A tyrosine on one of its helices is the most distinctive residue of the binding site on the target, the N-terminal part of recombination protein O from Thermocrinis minervae. The binder is a 64-residue minibinder.

Target sequence: MSSKARILVLKRFLAGDEDLIAKVYGIFGIESAFVRKGVLPESPFFGIFEPFNMMELCFEEKNGIVIPLDVSDLEPLSYLSLESYQRYLWMSAVASFILKYAQFYDEKLFSTFTFYLKKRVTNVKAFYLRLFIDFMNALGIYNLNVFGEEERRLLHIIESSDEKYLSRLKIDELLYRKTLKALEERIQNSL

Starting binder sequence: MSKEEQIEKFKKKFFKKFSKFLKEFLEAIKKDDSDDPDPYEDLLNFLNIFGYRFIYEVKKIMKK

The predicted pose of the binder on its target:
Amino acid sequence: MSSKARILVLKRFLAGDEDLIAKVYGIFGIESAFVRKGVLPESPFFGIFEPFNMMELCFEEKNGIVIPLDVSDLEPLSYLSLESYQRYLWMSAVASFILKYAQFYDEKLFSTFTFYLKKRVTNVKAFYLRLFIDFMNALGIYNLNVFGEEERRLLHIIESSDEKYLSRLKIDELLYRKTLKALEERIQNSL
Amino acid sequence: MSKEEQIEKFKKKFFKKFSKFLKEFLEAIKKDDSDDPDPYEDLLNFLNIFGYRFIYEVKKIMKK
């Protein structure tokens, strides 16, 4: 019995000489997709399961592994990552965020992730903190009261400011690292 | 436009992106304050995306 779902490709690995394993996010959460002969140019799946790509996937699930059967509505977002080193790094950071923290599927989360994945970011620190806030709000676990005073002030600015202001916001490196650590601990303790 | 002309136009545009990426990458690894914790793995991943996309586009041009 085949299933159909919207998915986002997060990462891919070579499996053996000619196959691919792709980490994908979709209705099933994060799963591994086995793409037979995916590295071979003659494969119907060649060049499709690249990081950051979005698609409608027709698949079977066998032993917790997604087996692709057909692909439609391909959005080749991987092509955006070729625009610049900064854009690649940002998109990679978003994909890594999803791999690390997205333990289950939620429609708000999928929309949030695709929004940030497509975003052209000029201030990585500011927008990465905002990604954390939006993620935690989607889960209902964002609460400024659990953070220290300096962290709370920074997070309030991140949450309440428009993107033009955030693009130019100067963030102290030490405060950024403290705030990031506090956000990560909040997520880990709440999941 | 001939297939050769299409490939040459695509090649110029595509390698311009690669040159830009490489220049930015090399500047980034020279700095003490790089935000990239694993820059060579990121370069490898970029090269893979770049290579697969290049092959895909050449195949598309050569097929039609």
């Amino acid at each position: 019995m085949s299933s159909k779902a919207r998915i986002l490709v997060l990462k891919r690995f070579l499996a053996g000489d000619e196959d691919l394993i792709a980490k994908v996010y979709g209705i099933f959460g994060i799963e591994s997709a086995f793409v037979r002969k995916g590295v071979l140019p003659e494969s119907p799946f060649f060049g499709i399961f690249e990081p950051f790509n979005m698609m409608e996937l027709c698949f079977e699930e066998k032993n917790g592994i997604v087996i692709p059967l057909d692909v439609s509505d391909l959005e080749p977002l991987s092509y955006l990552s070729l625009e610049s080193y900064q854009r690649y790094l940002w998109m990679s950071a978003v994909a890594s965020f999803i791999l690390k923290y997205a333990q289950f599927y939620d429609e708000k989360l999928f929309s949030t992730f695709t929004f940030y994945l497509k975003k052209r970011v000029t201030n990585v620190k500011a927008f990465y903190l905002r990604l954390f806030i939006d993620f935690m709000n989607a889960l209902g676990i964002y609460n400024l009261n659990v953070f220290g005073e300096e962290e709370r002030r920074l997070l309030h600015i991140i949450e309440s400011s428009d993107e033009k202001y955030l693009s130019r916001l100067k963030i102290d490196e030490l405060l950024y690292r403290k705030t990031l650590k506090a956000l990560e601990e909040r997520i880990q303790n709440s999941l | 436009m001939s297939k050769e002309e299409q490939i040459e136009k695509f090649k110029k545009k595509f390698f311009k992106k690669f040159s830009k990426f490489l220049k930015e990458f090399l500047e980034a690894i020279k700095k003490d304050d790089s935000d990239d914790p694993d820059p060579y793995e990121d370069l490898l991943n970029f090269l893979n995306i770049f290579g697969y996309r290049f092959i895909y586009e050449v195949k598309k041009i050569m097929k039609k």

Every structure and effect described here is computed, and none has been confirmed by experiment.

The tyrosine is target Y85. Binder F21, F25 and A28 on helix 1 pack against it, E24 hydrogen-bonds to its backbone, and D36 in the following loop also forms a hydrogen bond with it. Nearby, target L82 meets side chains from both binder helices, and the far end of helix 2 lies along the target loop containing P41 and F46. Each candidate carries one or two replacements and is compared with the parent sequence, the best design up to that point.

## Candidate 1: E24L and N45H

Together, E24L and N45H are predicted to be severely damaging. In the parent sequence, binder E24 hydrogen-bonds to the backbone of target Y85, while N45 on helix 2 only grazes target Y88. The candidate has no reliably modelled placement on the target. Leucine has no polar side-chain group to preserve that bond, which is a plausible cause, although the histidine may contribute.

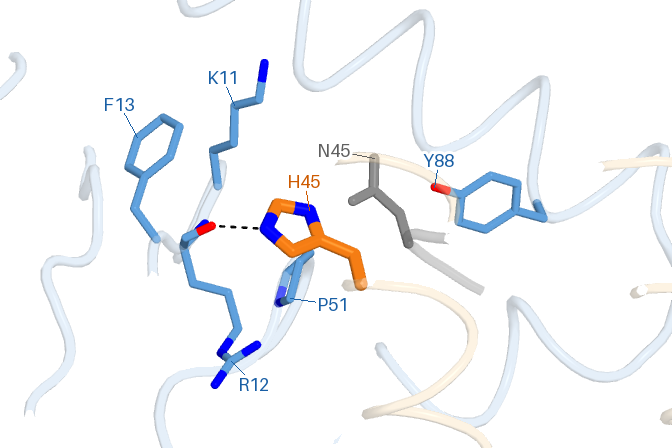
N45H near target R12, P51 and Y88, with the old side chain in gray, the new one in orange and target residues in blue. Here and below, any dashes link polar atoms that lie close in one sampled model; the description keeps to bonds found in a majority of the models.

## Candidate 2: D42W and N48E

The helix 2 replacements D42W and N48E are predicted to diminish binding sharply. Binder D42 originally packs against target Y88, and N48 lies at the margin of target R12 and E50. With both changed, the complex cannot be modelled with confidence. Tryptophan may be too bulky for the aspartate's place, or the new glutamate may be repelled by E50.

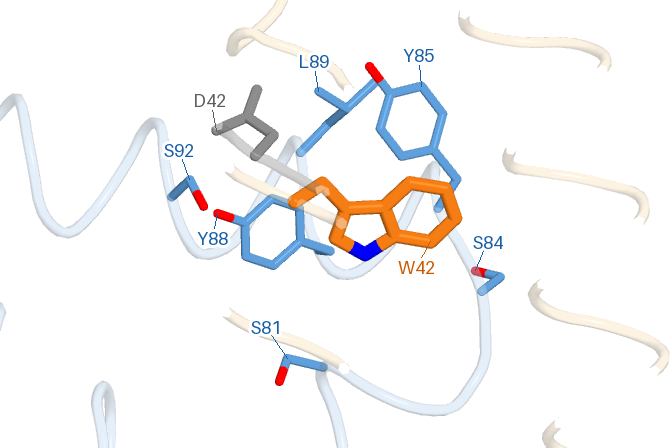
D42W beside target Y85, Y88 and L89.

## Candidate 3: K17Y and F25Y

K17Y with F25Y is predicted to be tolerated, with no clear gain or loss. On helix 1, binder K17 packs against target L82, whereas Y17 rests on target E83 instead. Y25 keeps the phenylalanine's contact with target Y85, and binder F14 loses its contact with L82. The new packing may simply offset what is lost, and the parent sequence is retained.

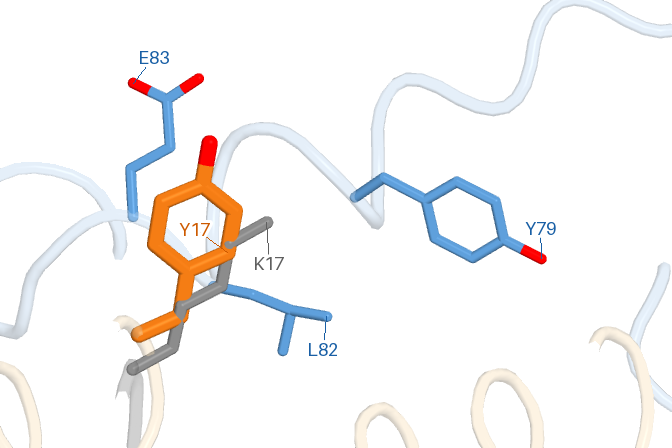
K17Y with target Y79, L82 and E83.

## Candidate 4: P39S and Y52L

A large loss of binding is predicted for P39S with Y52L. Binder P39, early in helix 2, makes only glancing contact with target Y85, while Y52 spreads over target R12, V39, F46 and E50. No dependable binding arrangement emerges for the candidate. Serine relaxes the backbone constraint imposed by proline, and leucine offers a smaller, wholly nonpolar surface, so either could be responsible.

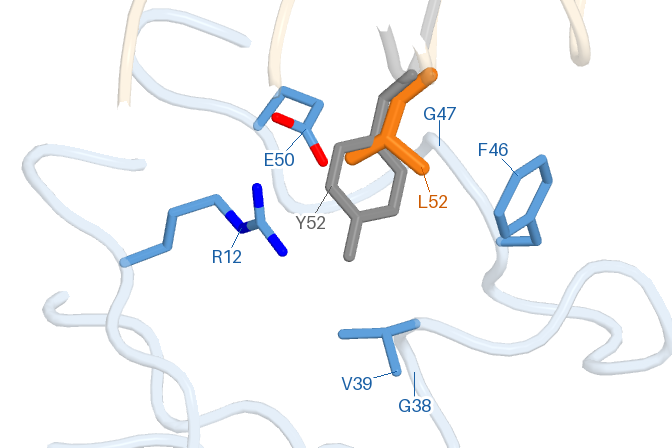
Y52L among target R12, V39, F46 and E50.

## Candidate 5: K17F

K17F is predicted to be advantageous. Where the lysine packs against target L82 alone, the phenylalanine covers Y79, L82 and E83. Binder K13, K20 and Y56 also gain contacts with target Y79, S84 and I48, respectively. A rigid nonpolar ring probably covers this patch better than a flexible, charged chain. The tyrosine in candidate 3 reaches only E83, perhaps because of its hydroxyl or the accompanying F25Y. K17F enters the parent sequence.

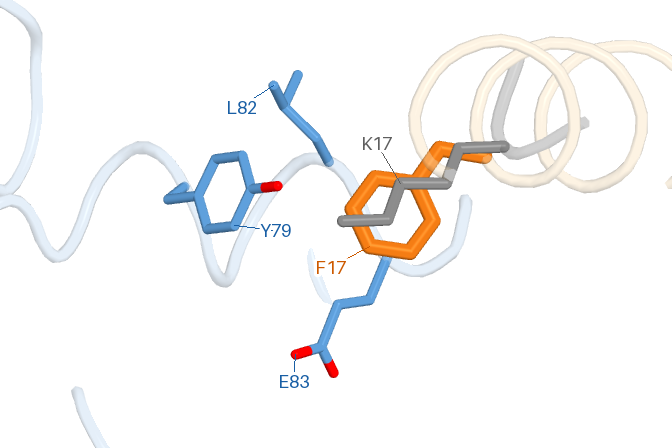
K17F with target Y79, L82 and E83.

## Candidate 6: F46K

F46K is predicted to be highly damaging. Binder F46 on helix 2 packs against target L82, and with lysine in its place the binder's position becomes uncertain. The likely reason is that a hydrophobic ring gives way to a charge that is costly to bury against leucine.

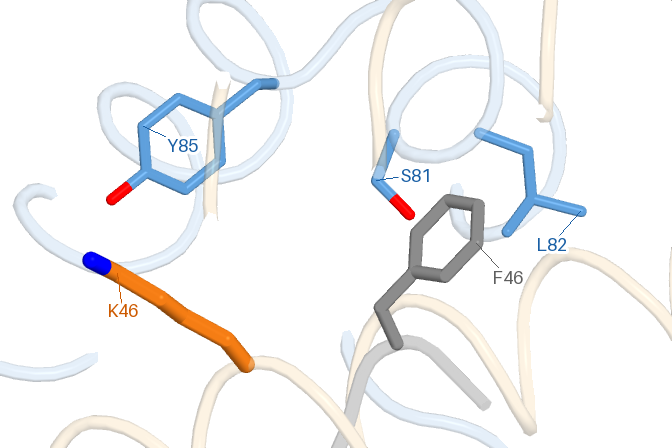
F46K, with the variant laid onto the earlier design's pose, near target S81, L82 and Y85.

## Candidate 7: F50H and K59R

Combining F50H and K59R is predicted to diminish binding greatly. Binder F50 also leans on target L82, and K59, toward the end of helix 2, hydrogen-bonds to the backbone of target P41. The candidate yields no trustworthy model of the complex. Arginine keeps the charge and can still donate hydrogen bonds, so the polar histidine beside L82 is the likelier cause, but neither replacement is tested alone.

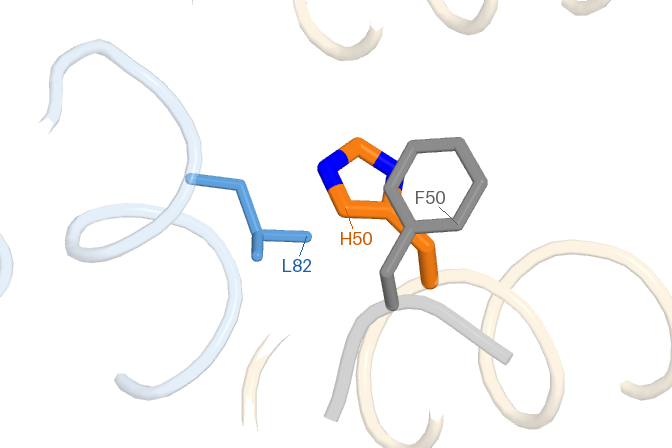
F50H beside target L82.

## Candidate 8: E24V and R53Y

For E24V with R53Y, the predicted effect is strongly damaging. In the parent sequence, binder E24 packs against target Y85 and bonds to its backbone, and R53 on helix 2 lies across target P76, Y79 and L82. The new contacts are unknown because the binder cannot be placed reliably. As in candidate 1, a nonpolar residue at position 24 removes the hydrogen-bonding group, though a second replacement again obscures the cause.

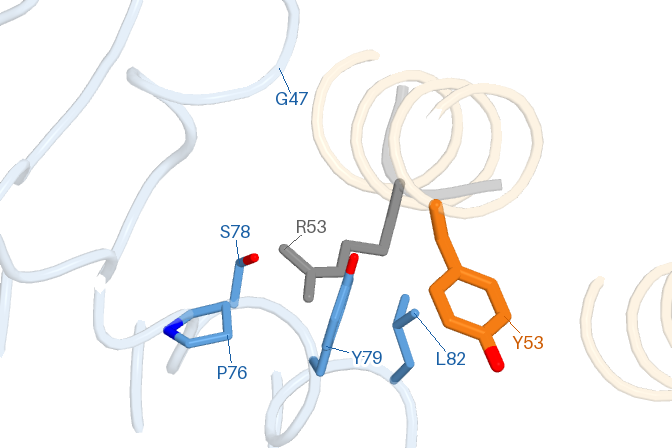
R53Y near target P76, Y79 and L82.

## Candidate 9: Y52N

Y52N is predicted to boost binding. The asparagine gives up the tyrosine's contacts with target R12 and V39, stays against target F46 and E50, and adds a hydrogen bond to E50. Binder Y56 loses its contact with target I48. A compact hydrogen-bond donor appears to suit the neighboring carboxylate better than a broad ring does. The leucine in candidate 4 could not make this bond, although P39S confounds that comparison. Y52N is carried forward.

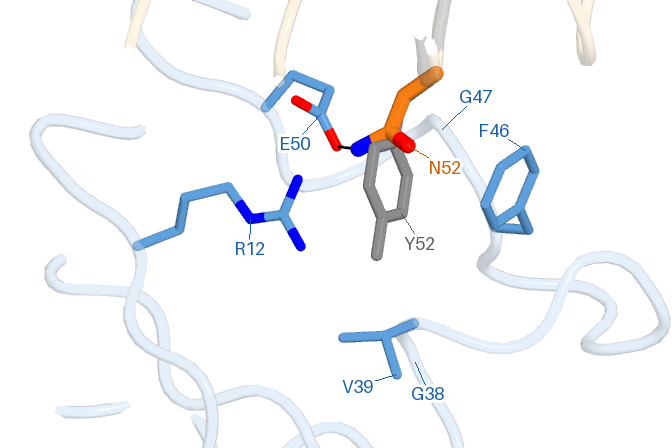
Y52N among target R12, V39, F46 and E50.

## Candidate 10: F25M

F25M is predicted to diminish binding. Methionine still packs against target Y85, as phenylalanine does, but binder F14 loses contact with target Y79. Binder D35 also moves away from the like charge of target E173, evidently without enough benefit to compensate. Since tyrosine is tolerated here in candidate 3, a flat ring may support Y85 better than a flexible chain does.

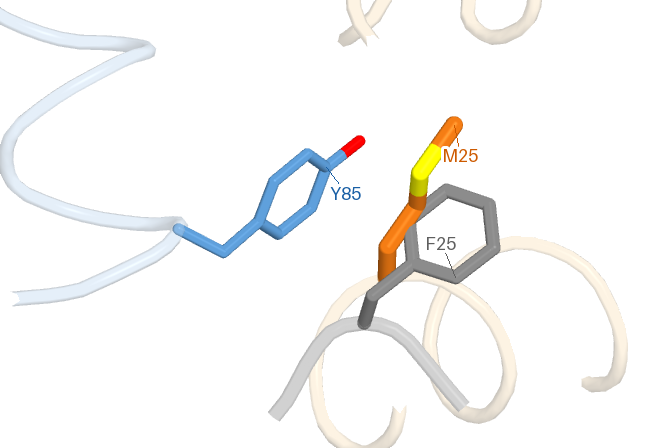
F25M against target Y85.

## Candidate 11: D36E and N48S

D36E and N48S together are predicted to be very damaging. In the binder loop, D36 hydrogen-bonds to target Y85 and packs against L89, whereas E36 makes no persistent contact. S48 bonds to target R12, where N48 has no stable partner, and binder D42 now bonds to and packs against Y85. Meanwhile, binder F14 loses target Y79 and L82, and F17 loses Y79. The pattern suggests a shifted binder whose new hydrogen bonds do not repay the lost loop anchor and helix 1 packing.

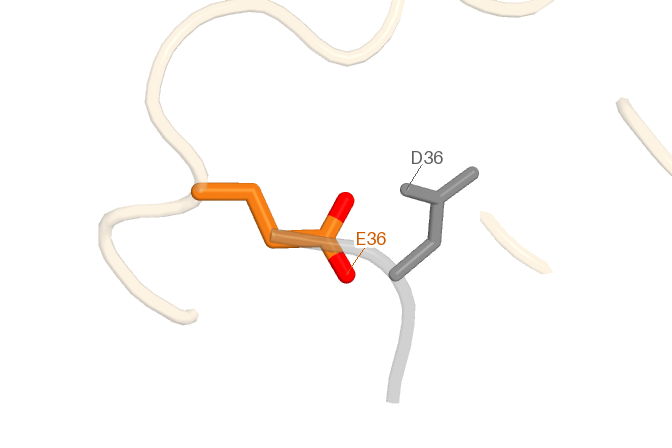
D36E, with the old binder laid onto the new pose and no target residue close enough to be drawn.

## Candidate 12: Y56F

On its own, Y56F is predicted to be tolerated, leaving binding essentially unchanged. Binder Y56 on helix 2 only brushes target F46, G47 and L74, and F56 brushes only target F46. The hydroxyl apparently contributes little at this loosely packed spot. The parent sequence keeps its tyrosine.

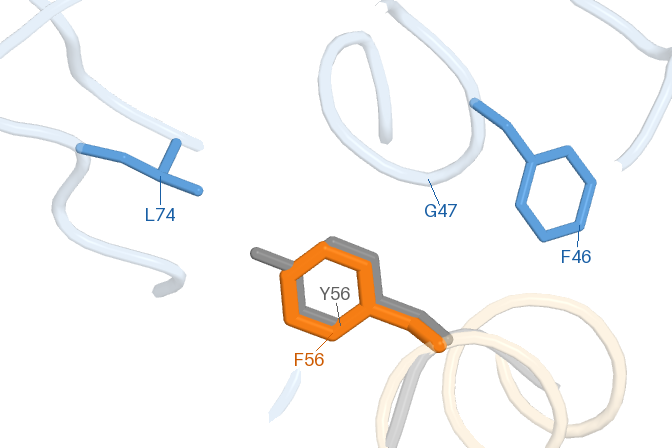
Y56F near target F46, G47 and L74.

## Candidate 13: P39M

A steep drop in binding is predicted for P39M. Proline and methionine both merely skim target Y85, so the direct contact does not explain the result. Elsewhere, binder F14 loses target L82, F21 loses Y88 and A28 loses Y85, while binder D42 gains a hydrogen bond to Y85. Proline may fix the junction of the loop and helix 2, and thereby the alignment of the helices. Such a role would also fit the result with serine in candidate 4.

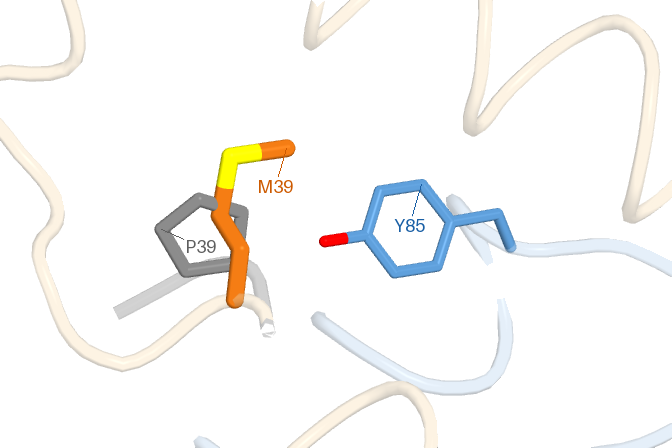
P39M near target Y85.

## Candidate 14: K20E and F46H

The pair K20E and F46H is predicted to diminish binding severely. Binder K20 on helix 1 packs against target S84, and binder F46 against target L82, but the candidate adopts no convincing bound arrangement. Histidine, like the lysine in candidate 6, may be too polar to substitute for a six-membered ring here. The charge reversal at position 20, near target E83, could also be unfavorable.

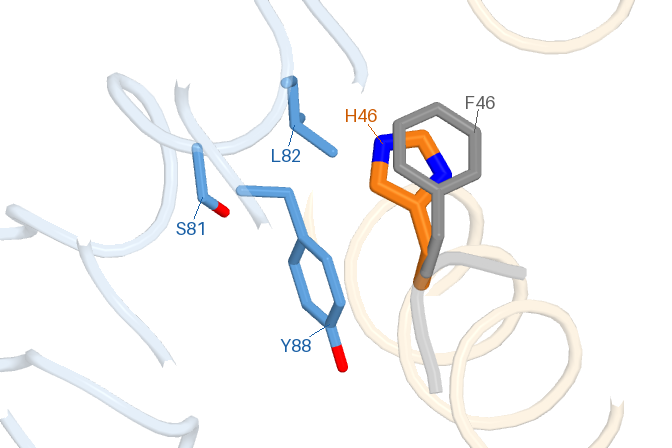
F46H with target S81, L82 and Y88.

## Candidate 15: R53M and E57Y

R53M with E57Y is predicted to be advantageous. Binder R53 packs against target P76, Y79 and L82, while M53 keeps L82 and reaches E50. One turn further along helix 2, E57 has no lasting target contact, but Y57 packs against Y79. Methionine plausibly offers L82 an uncharged, adaptable neighbor while the new ring covers Y79. Their contributions cannot be separated, and both join the parent sequence.

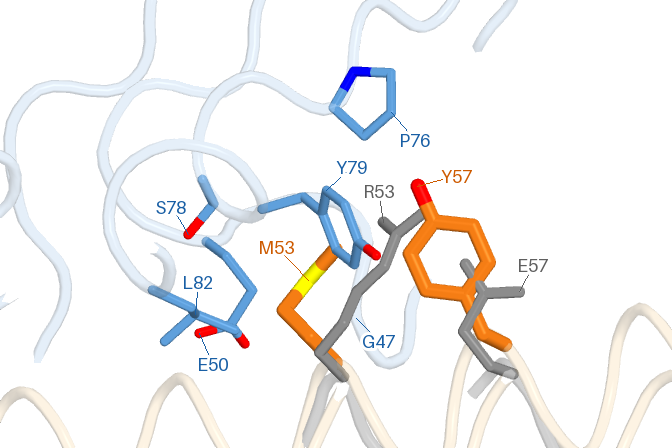
R53M and E57Y with target E50, P76, Y79 and L82.

## Candidate 16: F46Y and Y56F

Together, F46Y and Y56F are predicted to boost binding. Binder Y46 preserves the phenylalanine's packing on target L82, adds a hydrogen bond to the L82 backbone and reaches target Y88, which binder F21 no longer touches. Y56 now packs against target G47, and F56 extends that contact to L74. Unlike lysine or histidine, tyrosine at position 46 keeps the six-membered ring while adding a donor. The neutral result for Y56F in candidate 12 points toward F46Y as the source of the gain, but the parent sequence has since changed. Both replacements are kept.

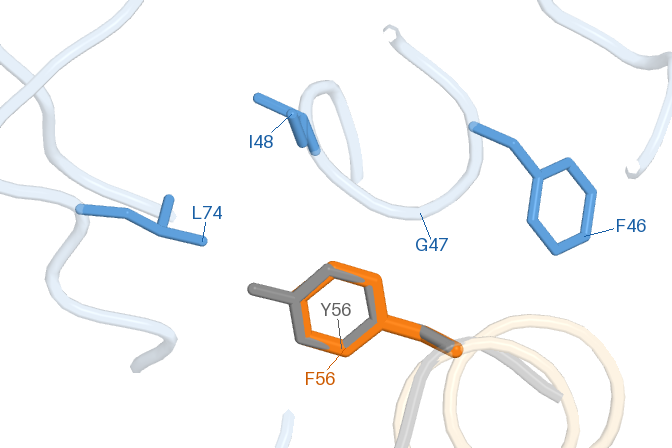
Y56F with target F46, G47, I48 and L74.

## Candidate 17: E24V

E24V alone is predicted to be severely damaging. In the current parent sequence, binder E24 packs against target Y85 and hydrogen-bonds to the backbone of both Y85 and Q86. With valine, the modelled complex becomes unreliable. Valine cannot accept hydrogen bonds from backbone amides and is also less suited to a helix. This isolated result supports the inference that losing E24 contributes to the outcomes of candidates 1 and 8.

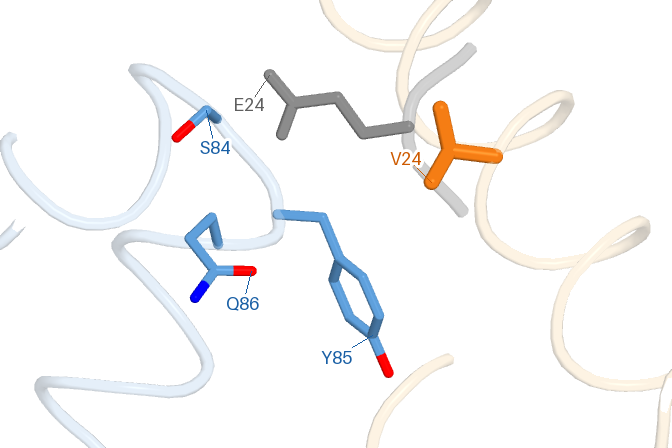
E24V beside target S84, Y85 and Q86.

## Candidate 18: K13R and F25W

K13R with F25W is predicted to be tolerated, with no appreciable change in binding. On helix 1, binder K13 scarcely reaches target Y79, whereas R13 hydrogen-bonds to it. W25 maintains the packing on target Y85, and binder F21 regains target Y88. The added contacts bring no net benefit, for reasons that are unclear, but the result again suggests that position 25 accepts aromatic rings. Neither replacement is adopted.

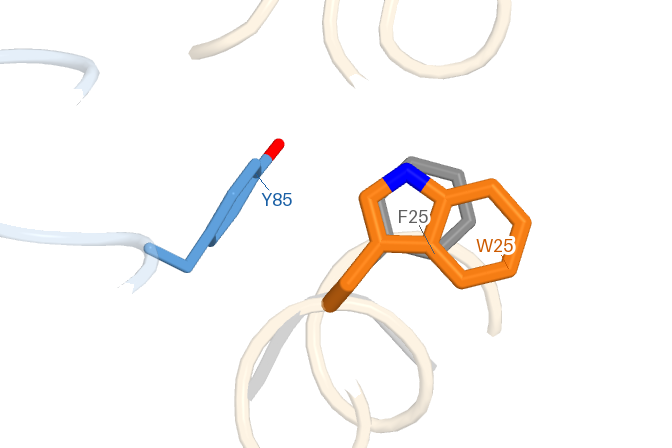
F25W against target Y85.

## The resulting design

The best design is candidate 16, which carries K17F, F46Y, Y52N, R53M, Y56F and E57Y. Its interface is modelled with confidence, and its predicted binding is far better than that of the starting design.

Final binder sequence: MSKEEQIEKFKKKFFKFFSKFLKEFLEAIKKDDSDDPDPYEDLLNYLNIFGNMFIFYVKKIMKK

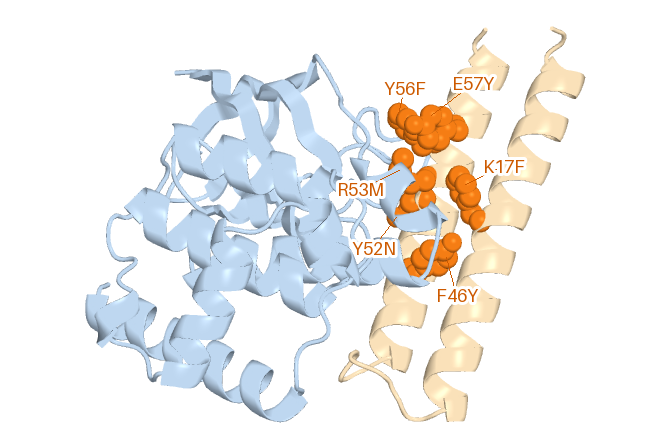
The whole final complex, with the target in pale blue, the binder in pale orange and the side chains that differ from the start as orange spheres.

The predictions favor a largely hydrophobic cover over target Y79 and L82, supplied by binder F14, F17, Y46, I49, F50, M53 and Y57. Around target Y85, they favor aromatic packing from binder F21 and position 25, with hydrogen bonds from E24 and D36. Other polar groups fit where they have a specific partner: binder Y46 with the backbone of target L82, N52 with target E50, and K59 with the backbone of target P41. Binder position 56 accepts either phenylalanine or tyrosine.

The predictions most clearly disfavor valine at binder position 24, lysine at 46, and methionine at 25 or in place of P39, a proline that seems to matter for shape more than contact. Evidence from paired replacements also argues, less firmly, against histidine beside target L82, tryptophan at binder position 42 and a longer acidic side chain at 36. An added hydrogen bond appears most useful when the surrounding hydrophobic packing stays intact.